Biochemist: The target is a DUF3291 domain-containing protein from an unclassified Erythrobacter: MVYTVLTALKLRSPGHAPRFWWHTLRSLSQARKVPGNLSVAVNRLGDHYCTITTWENAGAMRAFAYRGAHKRAIRAFPRIATGYIHSYEGEPVSWDALMEIVTAKGRAYD

The starting nanobody is: QVQLVESGGGLVQVGGSLRLSCVVSGSTSGKYYMGWYRQAPGKRREMVADITPSGRTSYAGSVKGRFTISRDNAKKTSYLQMNNVKPEDTGVYYCRLLDGIDYWGQGTQVTVSS

Here is the predicted structure of the unmutated complex.
Amino acid sequence: MVYTVLTALKLRSPGHAPRFWWHTLRSLSQARKVPGNLSVAVNRLGDHYCTITTWENAGAMRAFAYRGAHKRAIRAFPRIATGYIHSYEGEPVSWDALMEIVTAKGRAYD
Amino acid sequence: QVQLVESGGGLVQVGGSLRLSCVVSGSTSGKYYMGWYRQAPGKRREMVADITPSGRTSYAGSVKGRFTISRDNAKKTSYLQMNNVKPEDTGVYYCRLLDGIDYWGQGTQVTVSS
Repeated sequence: MVYTVLTALKLRSPGHAPRFWWHTLRSLSQARKVPGNLSVAVNRLGDHYCTITTWENAGAMRAFAYRGAHKRAIRAFPRIATGYIHSYEGEPVSWDALMEIVTAKGRAYD
Repeated sequence: QVQLVESGGGLVQVGGSLRLSCVVSGSTSGKYYMGWYRQAPGKRREMVADITPSGRTSYAGSVKGRFTISRDNAKKTSYLQMNNVKPEDTGVYYCRLLDGIDYWGQGTQVTVSS
């Protein structure tokens, strides 16, 4: 069974880009190294920086989410970005479907 | 509790057309993603087309311009119109519905013959 996380983040302003990318690059590197991560894919959809990550189970994702660089990113991102996060048990969706799914089913990140 | 029943598969000649249907039964939220996937023998299952609740569609490059996905929300049905079929379109076609939970049909065989 695959566990999927969809994210879509937009900078609050261009001045936040250095902090955003510092946290983002470190978080992506951490995700690729965590046991139970199956894939990390990224794309830019308009003004949103999006990711699709897949995991062996929700526990593996949670072990990633609340540790190390990603934990620090969770604390920093509300001040520098807005967006949506959605997670579920199942296969990923297409990039073209991502924004509609996260806005319809996901948690707002304000 | 959600079930997907595909139909419309079969034998079709190269260059021909075929329409697949997927009927959704059971309880849904009304805002669900649907897709069509296919698997050829010895290959991994691949996305063919998908459609969002609002009707936004996307396609695999190998089928773009030849296949069209659509949905009829009143009938709880998704369609895949396959035009100008090619031998590489042969495989088992699966309907998918994502509504918090990921549901898959059992598949319908499409065979393209010359």

How does it sit?

Structural biologist: Every structure and outcome here is a computed prediction, with nothing measured. Numbering runs sequentially along each chain. The nanobody covers a target strand at Tyr88, the loop from Gly90 to Ser94, and the helical stretch from Asp96 to Lys105. CDR1 and CDR2 mainly meet the helix, while CDR3 reaches the strand, the loop and target Lys105.

Biochemist: What do D50E, S58I and L98Y do?

Structural biologist: The predicted effect is about neutral, so the start remains the running best. Binder Glu50 keeps the hydrogen bond to target Ser94 and adds its backbone, while Ile58 trades its Ser94 bond for contact with target Ala97. Binder Tyr98 stays against target Tyr88, reaches Ile101 and hydrogen-bonds to His86. However, binder Asp99 loses its salt bridge to target Lys105, so gains and losses may cancel.

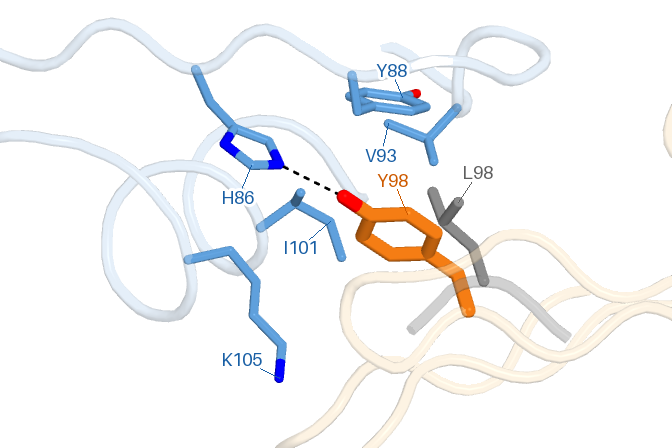
L98Y near target His86, Tyr88 and Ile101, with the old side chain gray, the new one orange and target residues blue. Only one of the repeated predictions is pictured each time, with dashes for its possible hydrogen bonds; a bond that most other predictions lack is treated as absent in the text.

Biochemist: How about D50L, P53Q and R56H, all in CDR2?

Structural biologist: This candidate is a far poorer predicted binder, with no reliable placement on the target. Leucine cannot reproduce binder Asp50's hydrogen bond to target Ser94, and histidine may be too short for Arg56's bond to the target Asp96 backbone. Binder Pro53, which lay against target Glu100, also changes, so blame cannot be assigned.

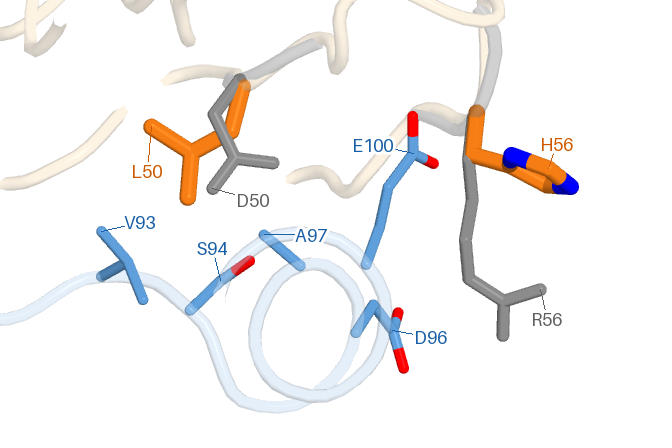
R56H and D50L overlaid on the earlier pose, near target Ser94 and Asp96.

Biochemist: And R96A, in CDR3?

Structural biologist: The predicted effect is strongly negative, and the binding mode becomes uncertain. Binder Arg96 rested against target Glu91 and hydrogen-bonded to the backbone of Glu91 and Pro92. Alanine has neither the reach nor the donors, which suggests that arginine anchors this loop.

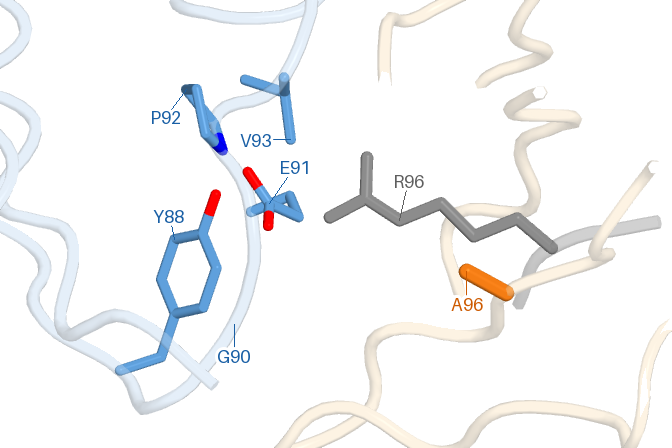
R96A beside target Glu91 and Pro92.

Biochemist: What comes of D50S, R56E and D99L?

Structural biologist: The candidate is expected to be a much weaker binder and has no dependable pose. Binder position 50 shortens beside target Ser94, position 56 turns negative near target Asp96, and position 99 loses the charge that paired with target Lys105. Any of these could contribute.

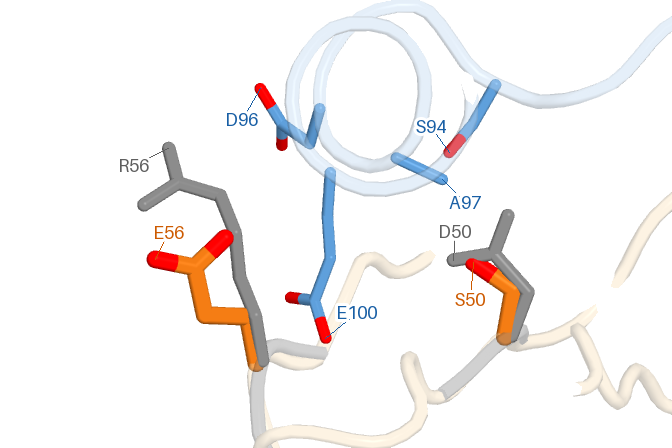
D50S and R56E overlaid on the earlier pose, near target Ser94, Asp96 and Glu100.

Biochemist: What about P53Y, S58N and G100D?

Structural biologist: This is a better predicted binder and becomes the running best. Binder Gly100 only grazed target Tyr88, whereas Asp100 forms a salt bridge with target Lys105. Tyr53 makes a backbone hydrogen bond to target Glu100, plausibly because it has the amide hydrogen that proline lacks. Asn58 touches target Ser94 and Asp96 but loses the hydrogen bond to Ser94. The individual contributions are unresolved.

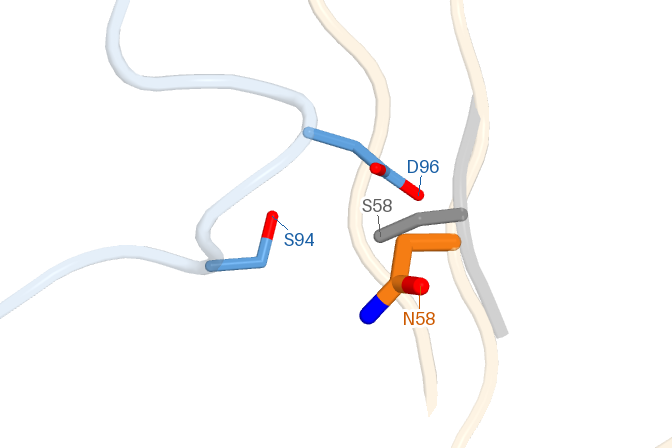
S58N beside target Ser94 and Asp96.

Biochemist: From there, what do Y53F, R56K and D100L do?

Structural biologist: Their predicted effect is strongly negative. Binder Lys56 preserves the bond to the target Asp96 backbone, but Phe53 hardly contacts target Glu100, and Leu100 gives up the Lys105 salt bridge to merely brush target Tyr88. Those losses may outweigh a new backbone bond from binder Lys31 to target Lys105.

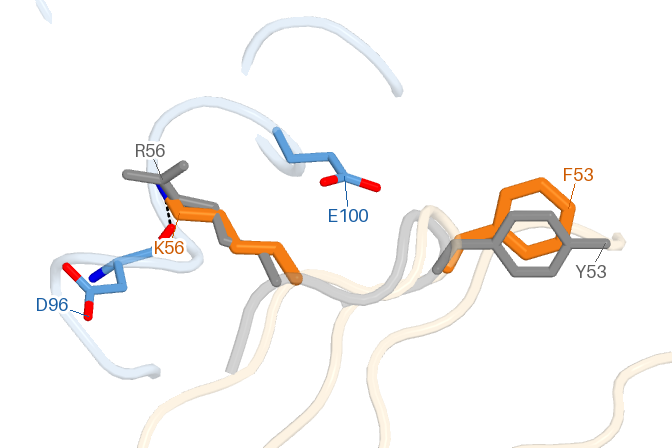
R56K and Y53F near target Asp96 and Glu100.

Biochemist: How does the candidate with S29E, D50H and Y53N fare?

Structural biologist: It is a much poorer predicted binder and cannot be placed with confidence. Binder Ser29 had hydrogen-bonded to target Lys105, Asp50 to Ser94 and its backbone, and Tyr53 to Glu100. A histidine ring may fit badly where a carboxylate met Ser94, though that mutation is not isolated.

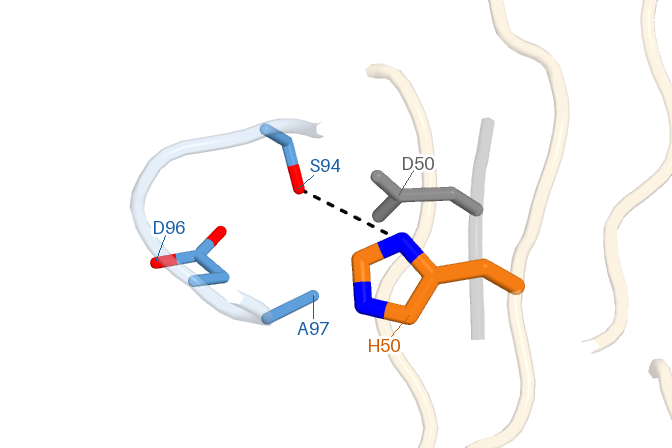
D50H near target Ser94, Asp96 and Ala97.

Biochemist: And T52S, in CDR2?

Structural biologist: We expect a weaker binder. Serine keeps the hydrogen bond to target Glu100 but loses threonine's packing against Ala97 and Glu100. Binder Asp50 and Asn58 also lose some contact with target Ser94, although Lys31 gains a backbone bond to target Lys105. Threonine's methyl group seems to help seat CDR2 on the helix.

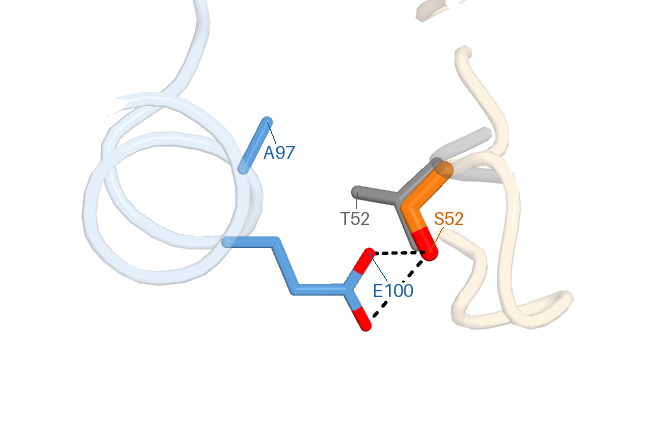
T52S beside target Ala97 and Glu100.

Biochemist: What does N58S do?

Structural biologist: The predicted effect is positive, making this the running best. The restored serine still touches target Asp96 but leaves Ser94, which binder framework residue Met47 now contacts. A smaller side chain may let the surfaces settle together, though the contacts don't fully explain the gain.

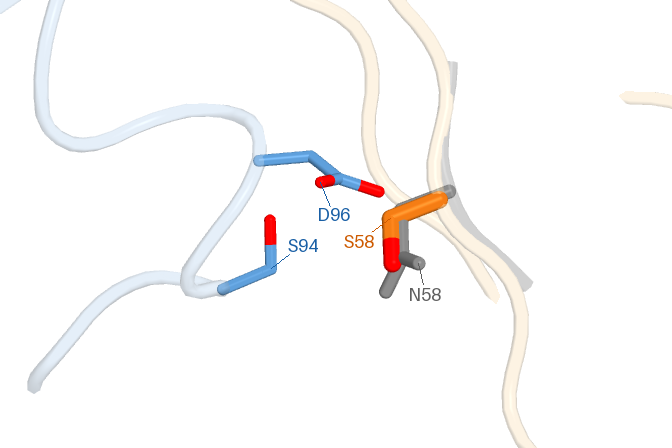
N58S beside target Ser94 and Asp96.

Biochemist: What happens with R96H?

Structural biologist: It gives a far poorer predicted binder, with no trustworthy pose. Histidine can donate hydrogen bonds, but it is short and mostly neutral. Like alanine, it probably cannot replace arginine's hold on the backbone of target Glu91 and Pro92.

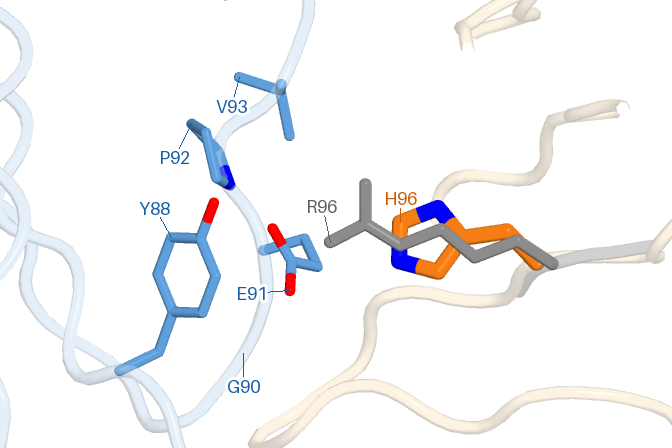
R96H beside target Glu91 and Pro92.

Biochemist: And D102W, in CDR3?

Structural biologist: This candidate is expected to be a much weaker binder, and its placement is unresolved. Binder Asp102 lay against target Gly90 and hydrogen-bonded to the Glu91 backbone. Tryptophan removes the carboxylate, likely an acceptor for that backbone, and may also crowd the loop.

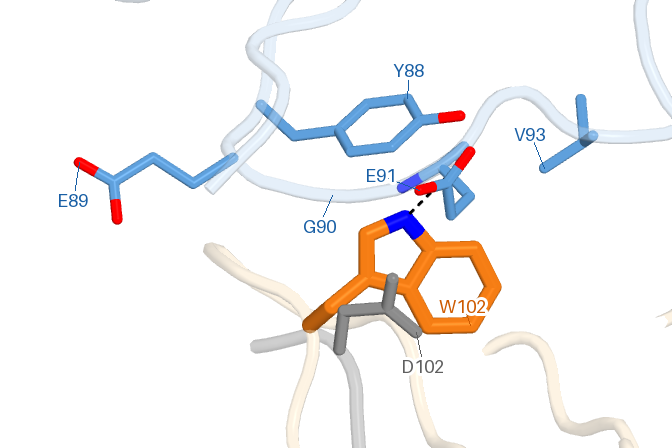
D102W near target Gly90 and Glu91.

Biochemist: What about S58R, L98V and D102L?

Structural biologist: The predicted effect is strongly negative, leaving no convincing pose. Binder position 58 grows beside target Asp96, position 98 shortens beside target Tyr88, and position 102 loses its polar group at the Glu91 backbone. That last loss echoes D102W, but the other mutations may matter too.

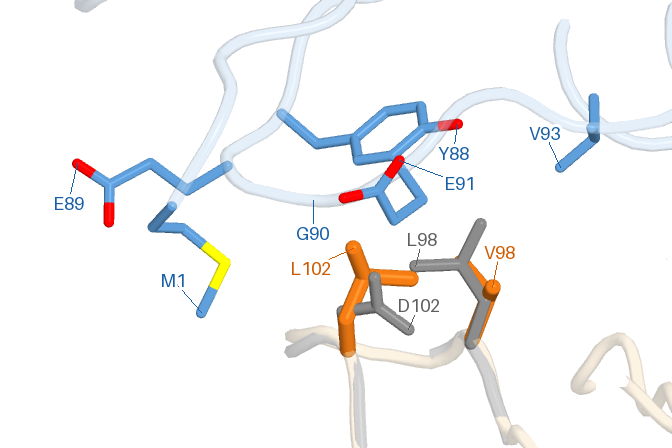
D102L and L98V overlaid on the earlier pose, near target Tyr88, Gly90 and Glu91.

Biochemist: How do Y33S, S58H and D100F turn out?

Structural biologist: Together they make a much poorer predicted binder, whose position on the target is uncertain. Serine removes the CDR1 ring that covered target Val93, Ala97 and Ile101. Phenylalanine cannot form a salt bridge with target Lys105, and histidine adds bulk near target Asp96. The effects cannot be separated here.

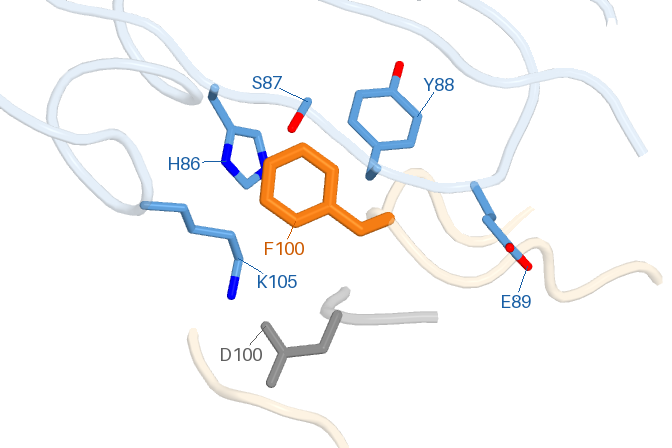
D100F overlaid on the earlier pose, near target Tyr88 and Lys105.

Biochemist: And D102V?

Structural biologist: Expect a far weaker binder, without a well-defined pose. Valine is close to aspartate in size but cannot hydrogen-bond to the target Glu91 backbone through its side chain. Together with the tryptophan and leucine candidates, this points to lost polar chemistry more than bulk.

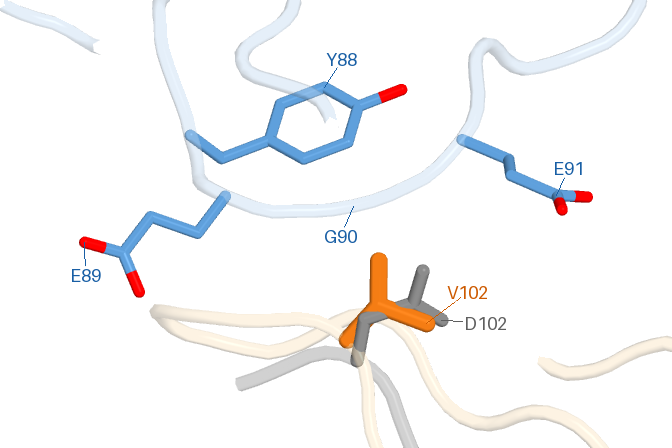
D102V near target Gly90 and Glu91.

Biochemist: What does D100Y do?

Structural biologist: Its predicted effect is strongly negative, and no reliable complex emerges. Tyrosine lacks the charge that binder Asp100 offered target Lys105. This single mutation supports a role for the salt bridge, although added bulk could also hurt, since the starting glycine allowed a pose.

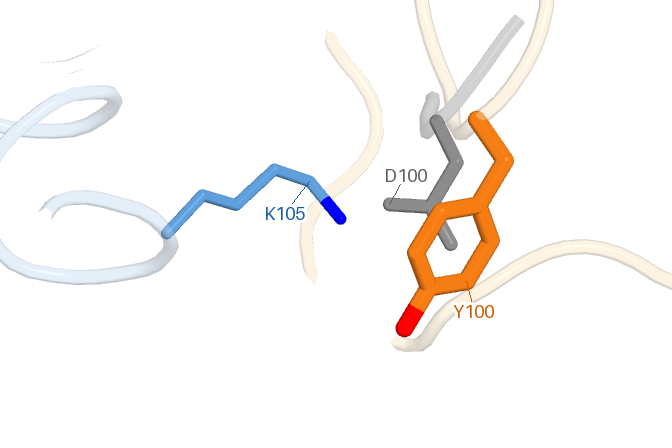
D100Y overlaid on the earlier pose, near target Lys105.

Biochemist: And Y33N, in CDR1?

Structural biologist: It is a far poorer predicted binder, with its orientation in doubt. Binder Tyr33 spanned target Val93, Ala97 and Ile101, a hydrophobic patch where loop meets helix. Small, polar asparagine probably cannot cover it, and the same would apply to serine.

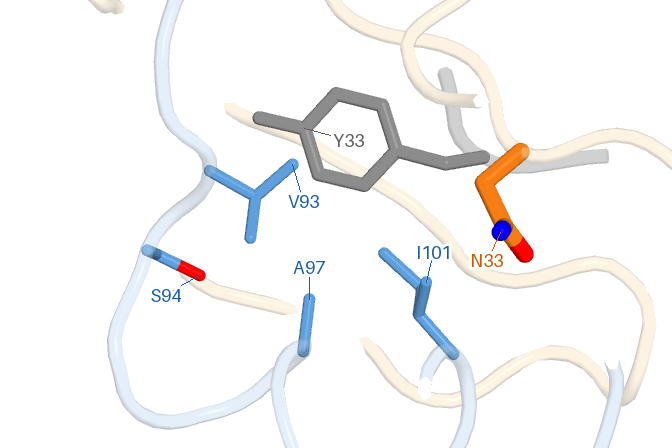
Y33N near target Val93, Ala97 and Ile101.

Biochemist: Which design is best overall?

Structural biologist: The one carrying P53Y and G100D, with serine restored at 58. It is a far better predicted binder than the start, and its interface is confidently modelled. Its sequence is: QVQLVESGGGLVQVGGSLRLSCVVSGSTSGKYYMGWYRQAPGKRREMVADITYSGRTSYAGSVKGRFTISRDNAKKTSYLQMNNVKPEDTGVYYCRLLDDIDYWGQGTQVTVSS

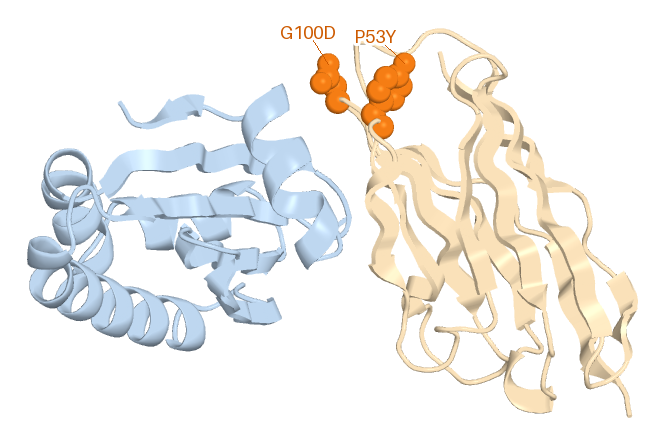
The final complex, with the target pale blue, the binder pale orange and side chains that differ from the start as orange spheres.

Biochemist: So what does this target want from a binder?

Structural biologist: The predictions favor a large aromatic side chain at binder position 33 over target Val93, Ala97 and Ile101, surrounded by polar contacts. Binder Arg96 and Asp102 hold the target loop's backbone around Glu91, and Asp99 and Asp100 pair with target Lys105. In CDR2, they favor threonine at 52 against target Ala97 and Glu100, and serine over asparagine at 58.

The evidence is less direct for an acid at binder position 50 facing target Ser94, and for Tyr53 and Arg56 along the helix, because these only changed alongside other mutations. The predictions argue against shortening binder Arg96, putting a small polar residue at 33, or replacing the aspartates at 100 and 102 with hydrophobic side chains.